The target is an acyl-CoA dehydrogenase family protein from Pseudonocardiaceae: MVPRTRADLVRMRLRTDSVRVLYNDTLSAVSWHPERSVDRVRLLAVTATEAAVAVTDLAMKVCGDAAFRRDLGIERRFRDARAAAAIEPTVDALLDSVEI

The starting binder is an 84-residue minibinder: MKFESVSGLTPEERKKEYKKRKKAFKEFRKKKLKEAKERVKNNPDLKKLEEADLAKLIEIFFTIDAVEFILELLEDVLIELKKL

Structure prediction before any mutation:
Amino acid sequence: MVPRTRADLVRMRLRTDSVRVLYNDTLSAVSWHPERSVDRVRLLAVTATEAAVAVTDLAMKVCGDAAFRRDLGIERRFRDARAAAAIEPTVDALLDSVEI
Amino acid sequence: MKFESVSGLTPEERKKEYKKRKKAFKEFRKKKLKEAKERVKNNPDLKKLEEADLAKLIEIFFTIDAVEFILELLEDVLIELKKL
């Protein structure tokens, strides 16, 4: 494990919990006003996708050589995050679609 | 980004796995979009909505499902890291 990994683990938890809070709030908005929630849902998708990329980047850094152990699945999650980010609608497309 | 090698993984194996994962995610998203369309189609309360509103609901359901996959991925990373 790479030195200074505790702070990186805390940052990963922070990002994950931030997405979950926004997700729960967005579900509430959808349940009350579903047709008015499209922009909220698009922003949630941006936040989740960016978190997946950032957290898996930090995980690869923290793990070093261990990241490529097949039994841990870290590299698989890294690839899954990139594959999800590469499929349309992309983060850029979602950002372009939201009205401010 | 360049991955560091792990015992048992060659550069060729990594490239092949990347292509496989990207294809699997495309199929996963197709499946989720189809499921979102079925939810809208099979709900009698939603059949009365205009086509534009139905399109918004399909996008919402599809996107929520995609975010739920991402949340599971994030939690799985944290679980795996605790094993180290």

The site is mostly helical, with nonpolar target residues such as V30, V41, A48 and V55 bordered by arginines, including R13, R20, R42 and R77. The binder lays its third helix along this surface, while its second helix meets the target between R79 and E88. Every structure and outcome here is an in silico prediction, not a measurement.

If the starting binder is edited by V6I+K56S+L84E, it is predicted to bind less strongly. It settles into a different pose, with position 56 against target L9 instead of V38. Position 6 stays off the interface, while glutamate at 84 gives up leucine's contacts with target C63 and L72, plausibly because a charge suits that nonpolar patch poorly.

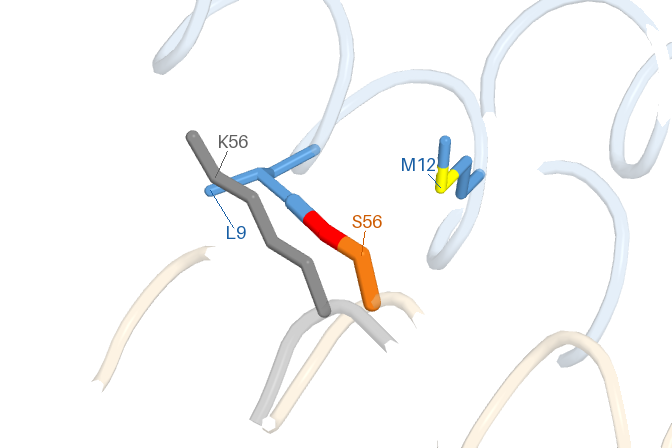
K56S near target L9 and M12, with the old binder laid onto the new pose; close-ups show the old side chain in gray, the new in orange and target residues in blue. Dashes in these pictures mark polar contacts in a single prediction; some don't hold up in repeat predictions, and the text doesn't count them.

If we introduce I60V+F69L+K83E, we can expect tighter binding. The smaller valine keeps target V30, V38 and V41 but lets go of S37, and neither L69 nor E83 holds a contact. The pose shifts: binder Y18 and R29 lose contacts, while M1, K2 and F25 reach target S31, W32 and L27. Valine may fit more comfortably, though the swaps share the credit. This becomes the working design.

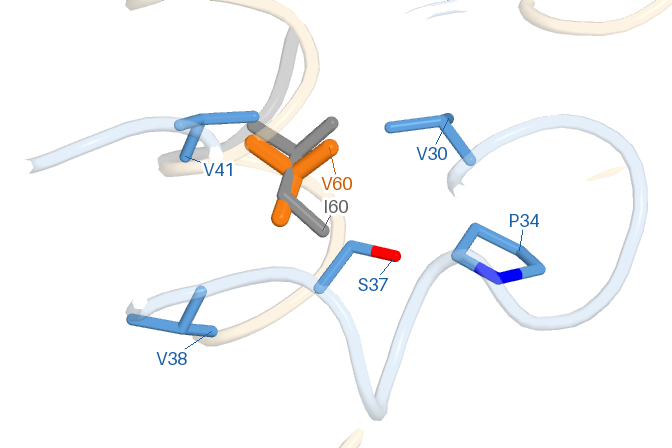
I60V among target V30, P34, S37, V38 and V41.

Here E59Q+V60I sharply lowers predicted binding. Neutral glutamine gives up the salt bridge to target R42, and isoleucine adds bulk without finding new partners. Binder M1, K2 and F25 also lose the contacts they had just gained.

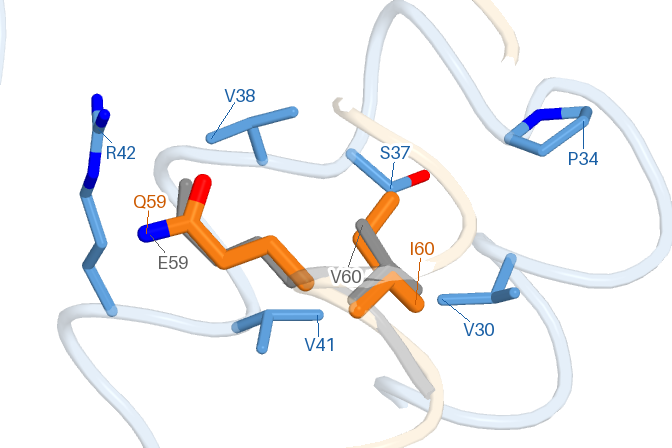
V60I and E59Q beside target V30, V38, V41 and R42.

Edited by F61Q+L73M+L74F, the working design is expected to bind far less strongly, and no reliable pose emerges. Binder F61 had rested on target V30, L73 on R77 and D80, and L74 on T16, A51 and V55. A phenyl ring may be too large for that last niche, but any of the swaps could be responsible.

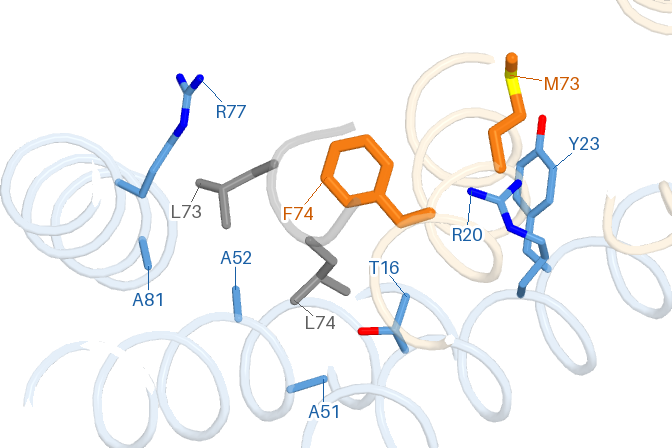
L74F and L73M laid onto the earlier pose, near target T16, A51, A52, R77 and A81.

With F61M+L74V, what we see is roughly steady predicted binding. The pose is different, however: M61 meets target Y23 instead of V30, and V74 sits against target M12, A59, C63 and F78. This says little about how valine would fill leucine's old niche, and the working design stays.

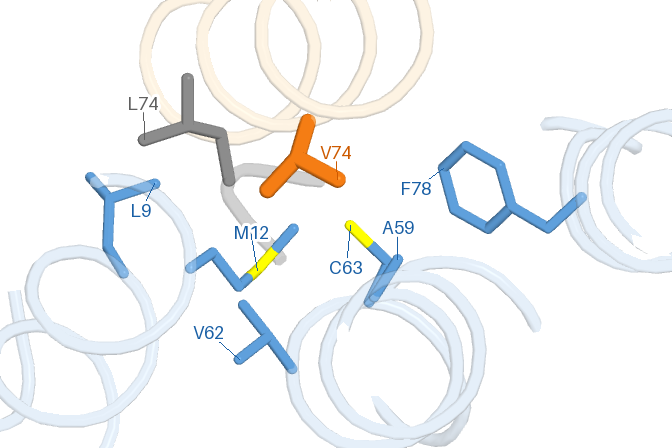
L74V near target M12, A59, C63 and F78, with the old binder laid onto the new pose.

Here M1Q+Y18L lowers computed binding. Polar glutamine loses methionine's contact with target S31, while leucine lands on target R79, where tyrosine had only grazed R20 and N24. In the shifted pose, binder R21 pairs with target D80 but also nears the like-charged R76, and binder K2 and F25 lose packing. The losses seem to outweigh the gains.

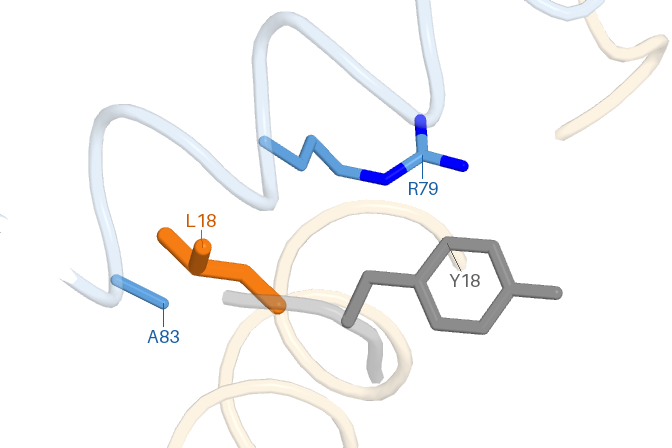
Y18L near target R79 and A83, with the old binder laid onto the new pose.

Given V60Q+L73E+L78D, the binder is predicted to hold much less strongly, with no dependable pose. Each swap makes a packing side chain polar or charged: V60 had faced the target's valines, L73 its R77 and D80, and L78 its M12, R13 and T16. Burying such groups means stripping away their water, a likely cost here.

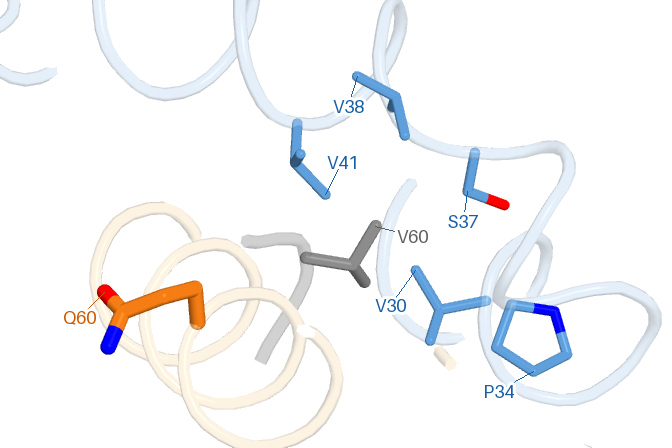
V60Q laid onto the earlier pose, among target V30, V38 and V41.

If we introduce F25R+I64A, we can expect much looser binding. Binder F25 and I64 both lay against target L27 and V30, with I64 also reaching V41. Arginine finds no lasting partner and alanine only brushes target Y23 and L27, so the pair probably leaves this greasy patch poorly covered.

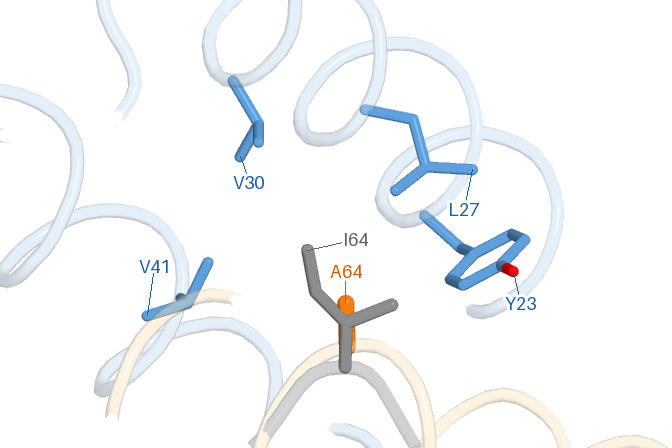
I64A facing target Y23, L27, V30 and V41.

Here K56E+E83D lowers predicted binding. Position 56 still rests on target V38 and position 83 still has no partner, so their own contacts do not explain the drop. The pose shifts, taking binder M1 and K2 off the target and moving F25 from target L27 to I87.

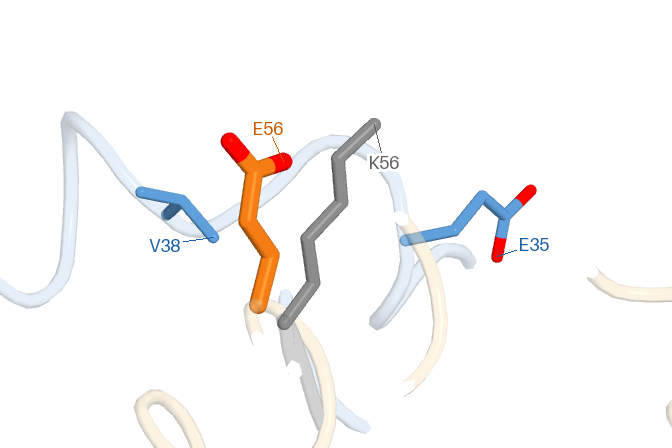
K56E beside target E35 and V38.

If the working design is edited by V67I+E75K, it is expected to bind far less strongly, and its placement becomes uncertain. Binder V67 had nestled against target L44, A45 and A48, where an extra carbon may not fit. E75 had formed salt bridges with target R13 and R20, which would tend to repel lysine.

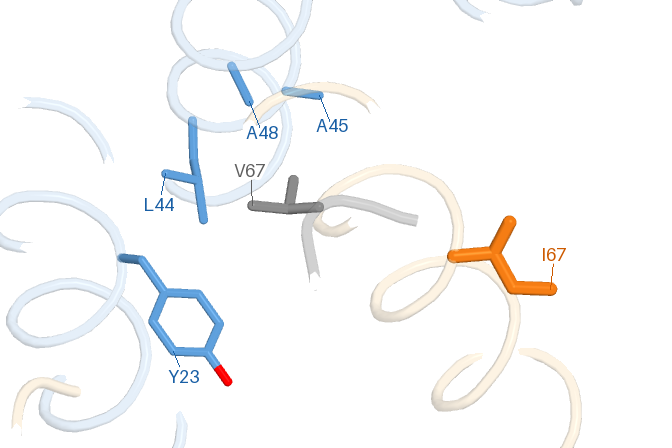
V67I laid onto the earlier pose, near target Y23, L44, A45 and A48.

Introduce D53E+F62L, and the prediction is tighter binding. Neither position had a lasting target contact. Now E53 approaches the like-charged target E35, hardly an obvious benefit, and L62 remains off the interface. Binder M1 gains a backbone hydrogen bond to target S31, but the contacts leave the improvement largely unexplained. Both swaps join the working design.

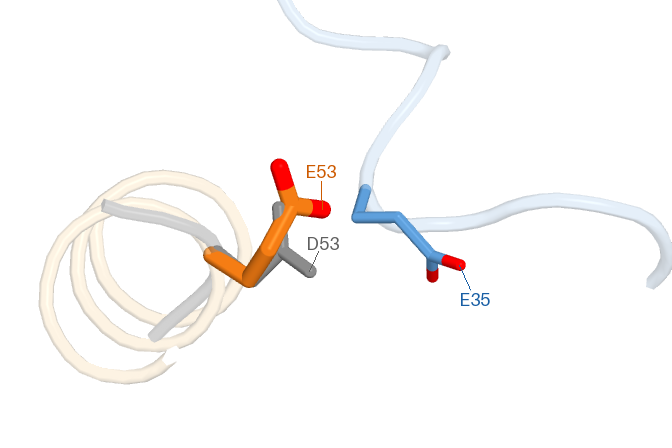
D53E near target E35.

Here E80D+E83R keeps computed binding about steady. The shorter aspartate retains the salt bridge to target R77 while shedding its packing on L72, I74 and R77, which suggests that the charge matters more than the reach. Position 83 stays free of the target with either charge. Neither swap is kept.

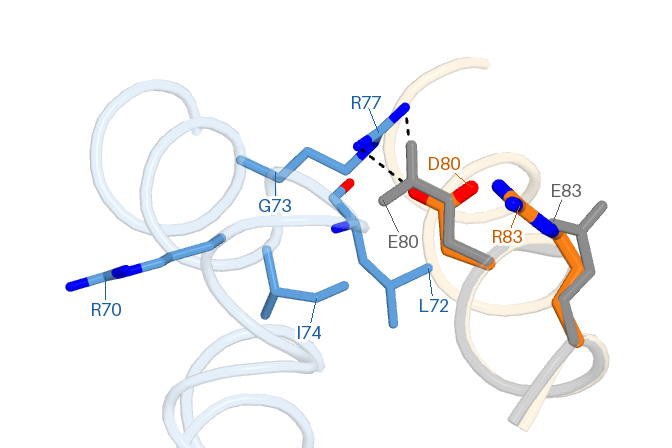
E80D and E83R near target L72, I74 and R77.

Edited by E59Q+E75A, the binder is predicted to hold about as strongly, although the salt bridges to target R42, R13 and R20 all disappear. Removing binder E75 also ends its closeness to the like-charged target D17, perhaps offsetting some loss. These bridges look dispensable, which casts suspicion on isoleucine in the earlier E59Q+V60I design. The working design is unchanged.

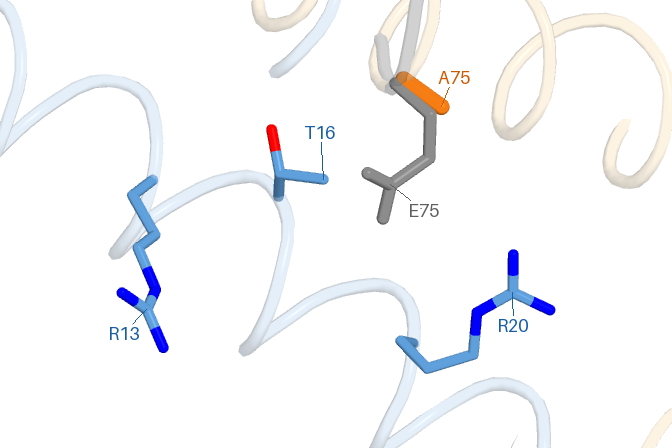
E75A facing target R13, T16 and R20.

If we introduce V60L+E80V, we can expect much looser binding. Leucine reaches target S37 as well as the valines, but binder K56 comes away from target V38, hinting at crowding. Valine at 80 still touches target L72 and I74 but cannot pair with R77 as aspartate did. Either change could account for the fall.

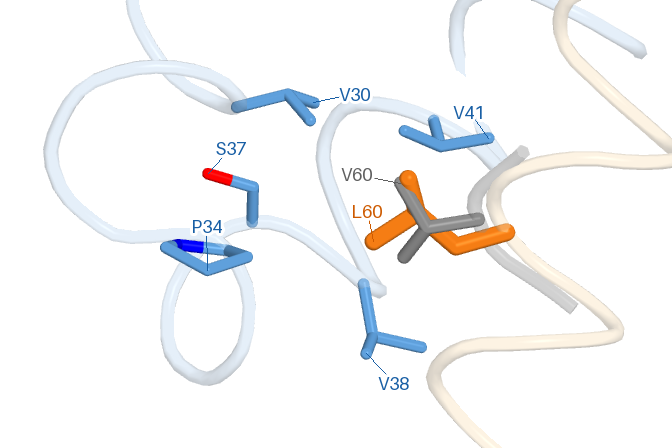
V60L among target V30, S37, V38 and V41.

Here E53D+L73I sharply lowers predicted binding. Aspartate withdraws from target E35, while isoleucine keeps target R77 and D80 and adds A81. Neighboring binder residues gain contacts too, so lost packing is no explanation. Isoleucine branches close to the backbone and may suit this helix less well than leucine, though it is not tested alone.

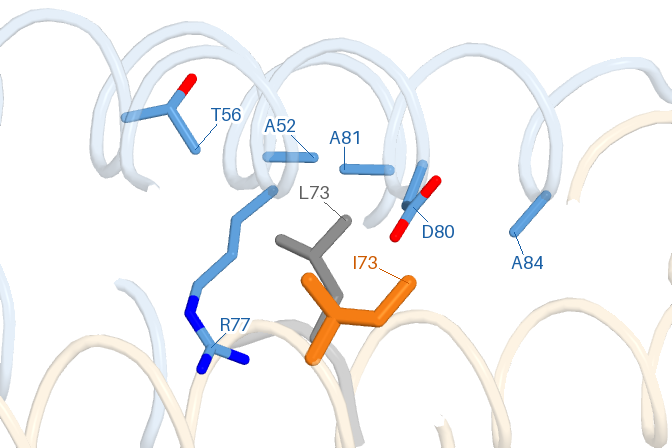
L73I near target R77, D80 and A81.

Given E68V+L71D+E75D, the binder is expected to hold far less strongly, with no convincing pose. Valine cannot make binder E68's hydrogen bond to target Y23, and aspartate puts a charge where L71 covered target V19, R20 and Y23. Since position 75 tolerated alanine, the swaps at 68 and 71 are the likelier causes.

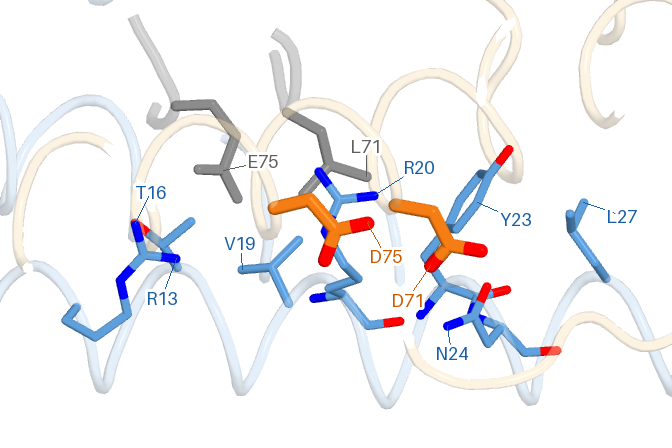
L71D and E75D laid onto the earlier pose, near target R13, V19, R20 and Y23.

With L46F+A66I, what we see is tighter predicted binding. Neither position has a lasting target contact before or after, so the larger side chains may act through the binder's own packing. On the second helix, E17 gains target R79 and Y18 gains R82 and A83, while F25 leaves target L27 and V30. Binder M1 also loses its hydrogen bond. Both swaps enter the working design.

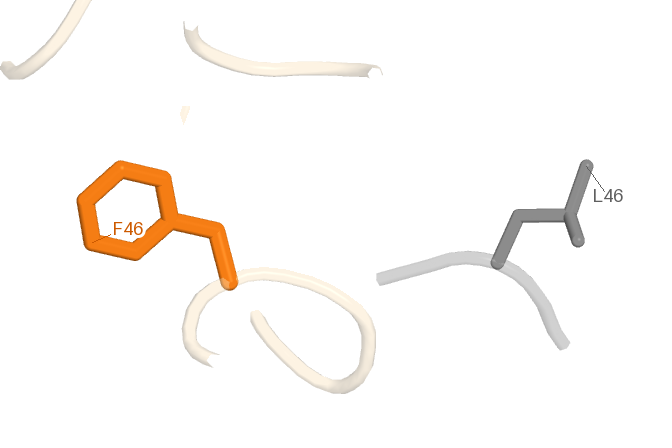
L46F, with the old binder laid onto the new pose and no target residue close enough to draw.

Here K22S+R29E lowers computed binding. Serine loses lysine's packing on target A83, while glutamate settles onto target I87, which arginine had only brushed. Binder E17 and Y18 lose their recent contacts, and new ones from F3, Y18 and F25 apparently fail to compensate.

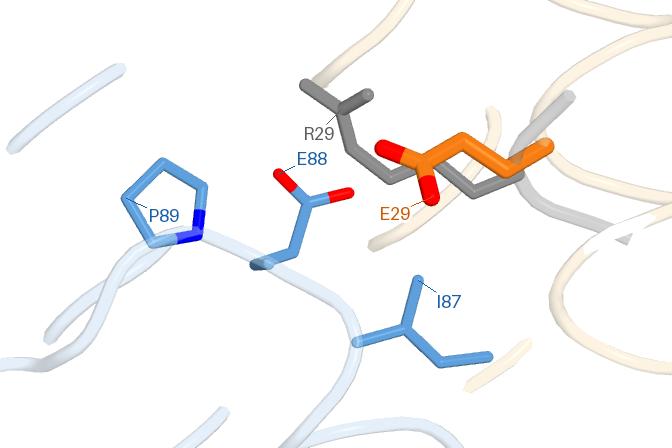
R29E beside target I87, E88 and P89.

The best design overall carries L46F+D53E+I60V+F62L+A66I+F69L+K83E, and is predicted to bind far more strongly than the start, with a confidently modelled interface: MKFESVSGLTPEERKKEYKKRKKAFKEFRKKKLKEAKERVKNNPDFKKLEEAELAKLIEVFLTIDIVELILELLEDVLIELKEL

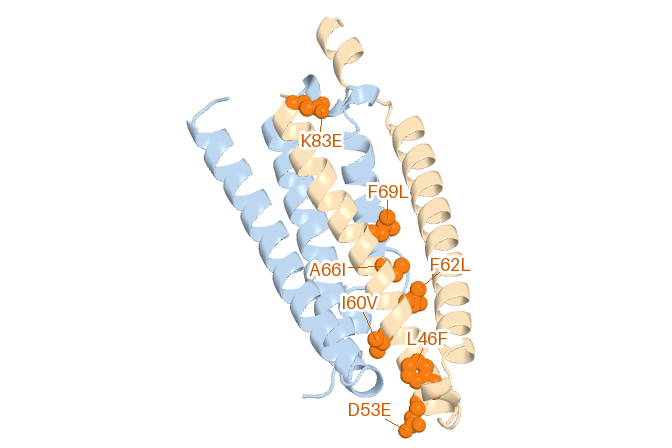
The final complex, with the target in pale blue, the binder in pale orange and side chains that differ from the start as orange spheres.

The predictions favor a well-fitted nonpolar face on the binder's third helix, although grouped swaps leave individual preferences as inferences. That means compact valines at 60 and 67, isoleucine at 64 against target L27 and V41, and leucines at 71, 73, 74, 78, 81 and 84. Around this face, the best design keeps E68 bonded to target Y23 and an acid at 80 paired with target R77, while the salt bridges from 59 and 75 appear optional. The second helix adds support, with binder Y18, K22, F25 and K26 along target R82 to I87 and binder R21 paired with target D80.

The predictions argue against extra bulk at 60, 67 or 74, charges in place of the packing leucines, a cavity at 64, and lysine at 75 facing the target's arginines. They also favor attention to positions off the interface: every improvement includes a swap there, while added target contacts are no guarantee of a better predicted binder.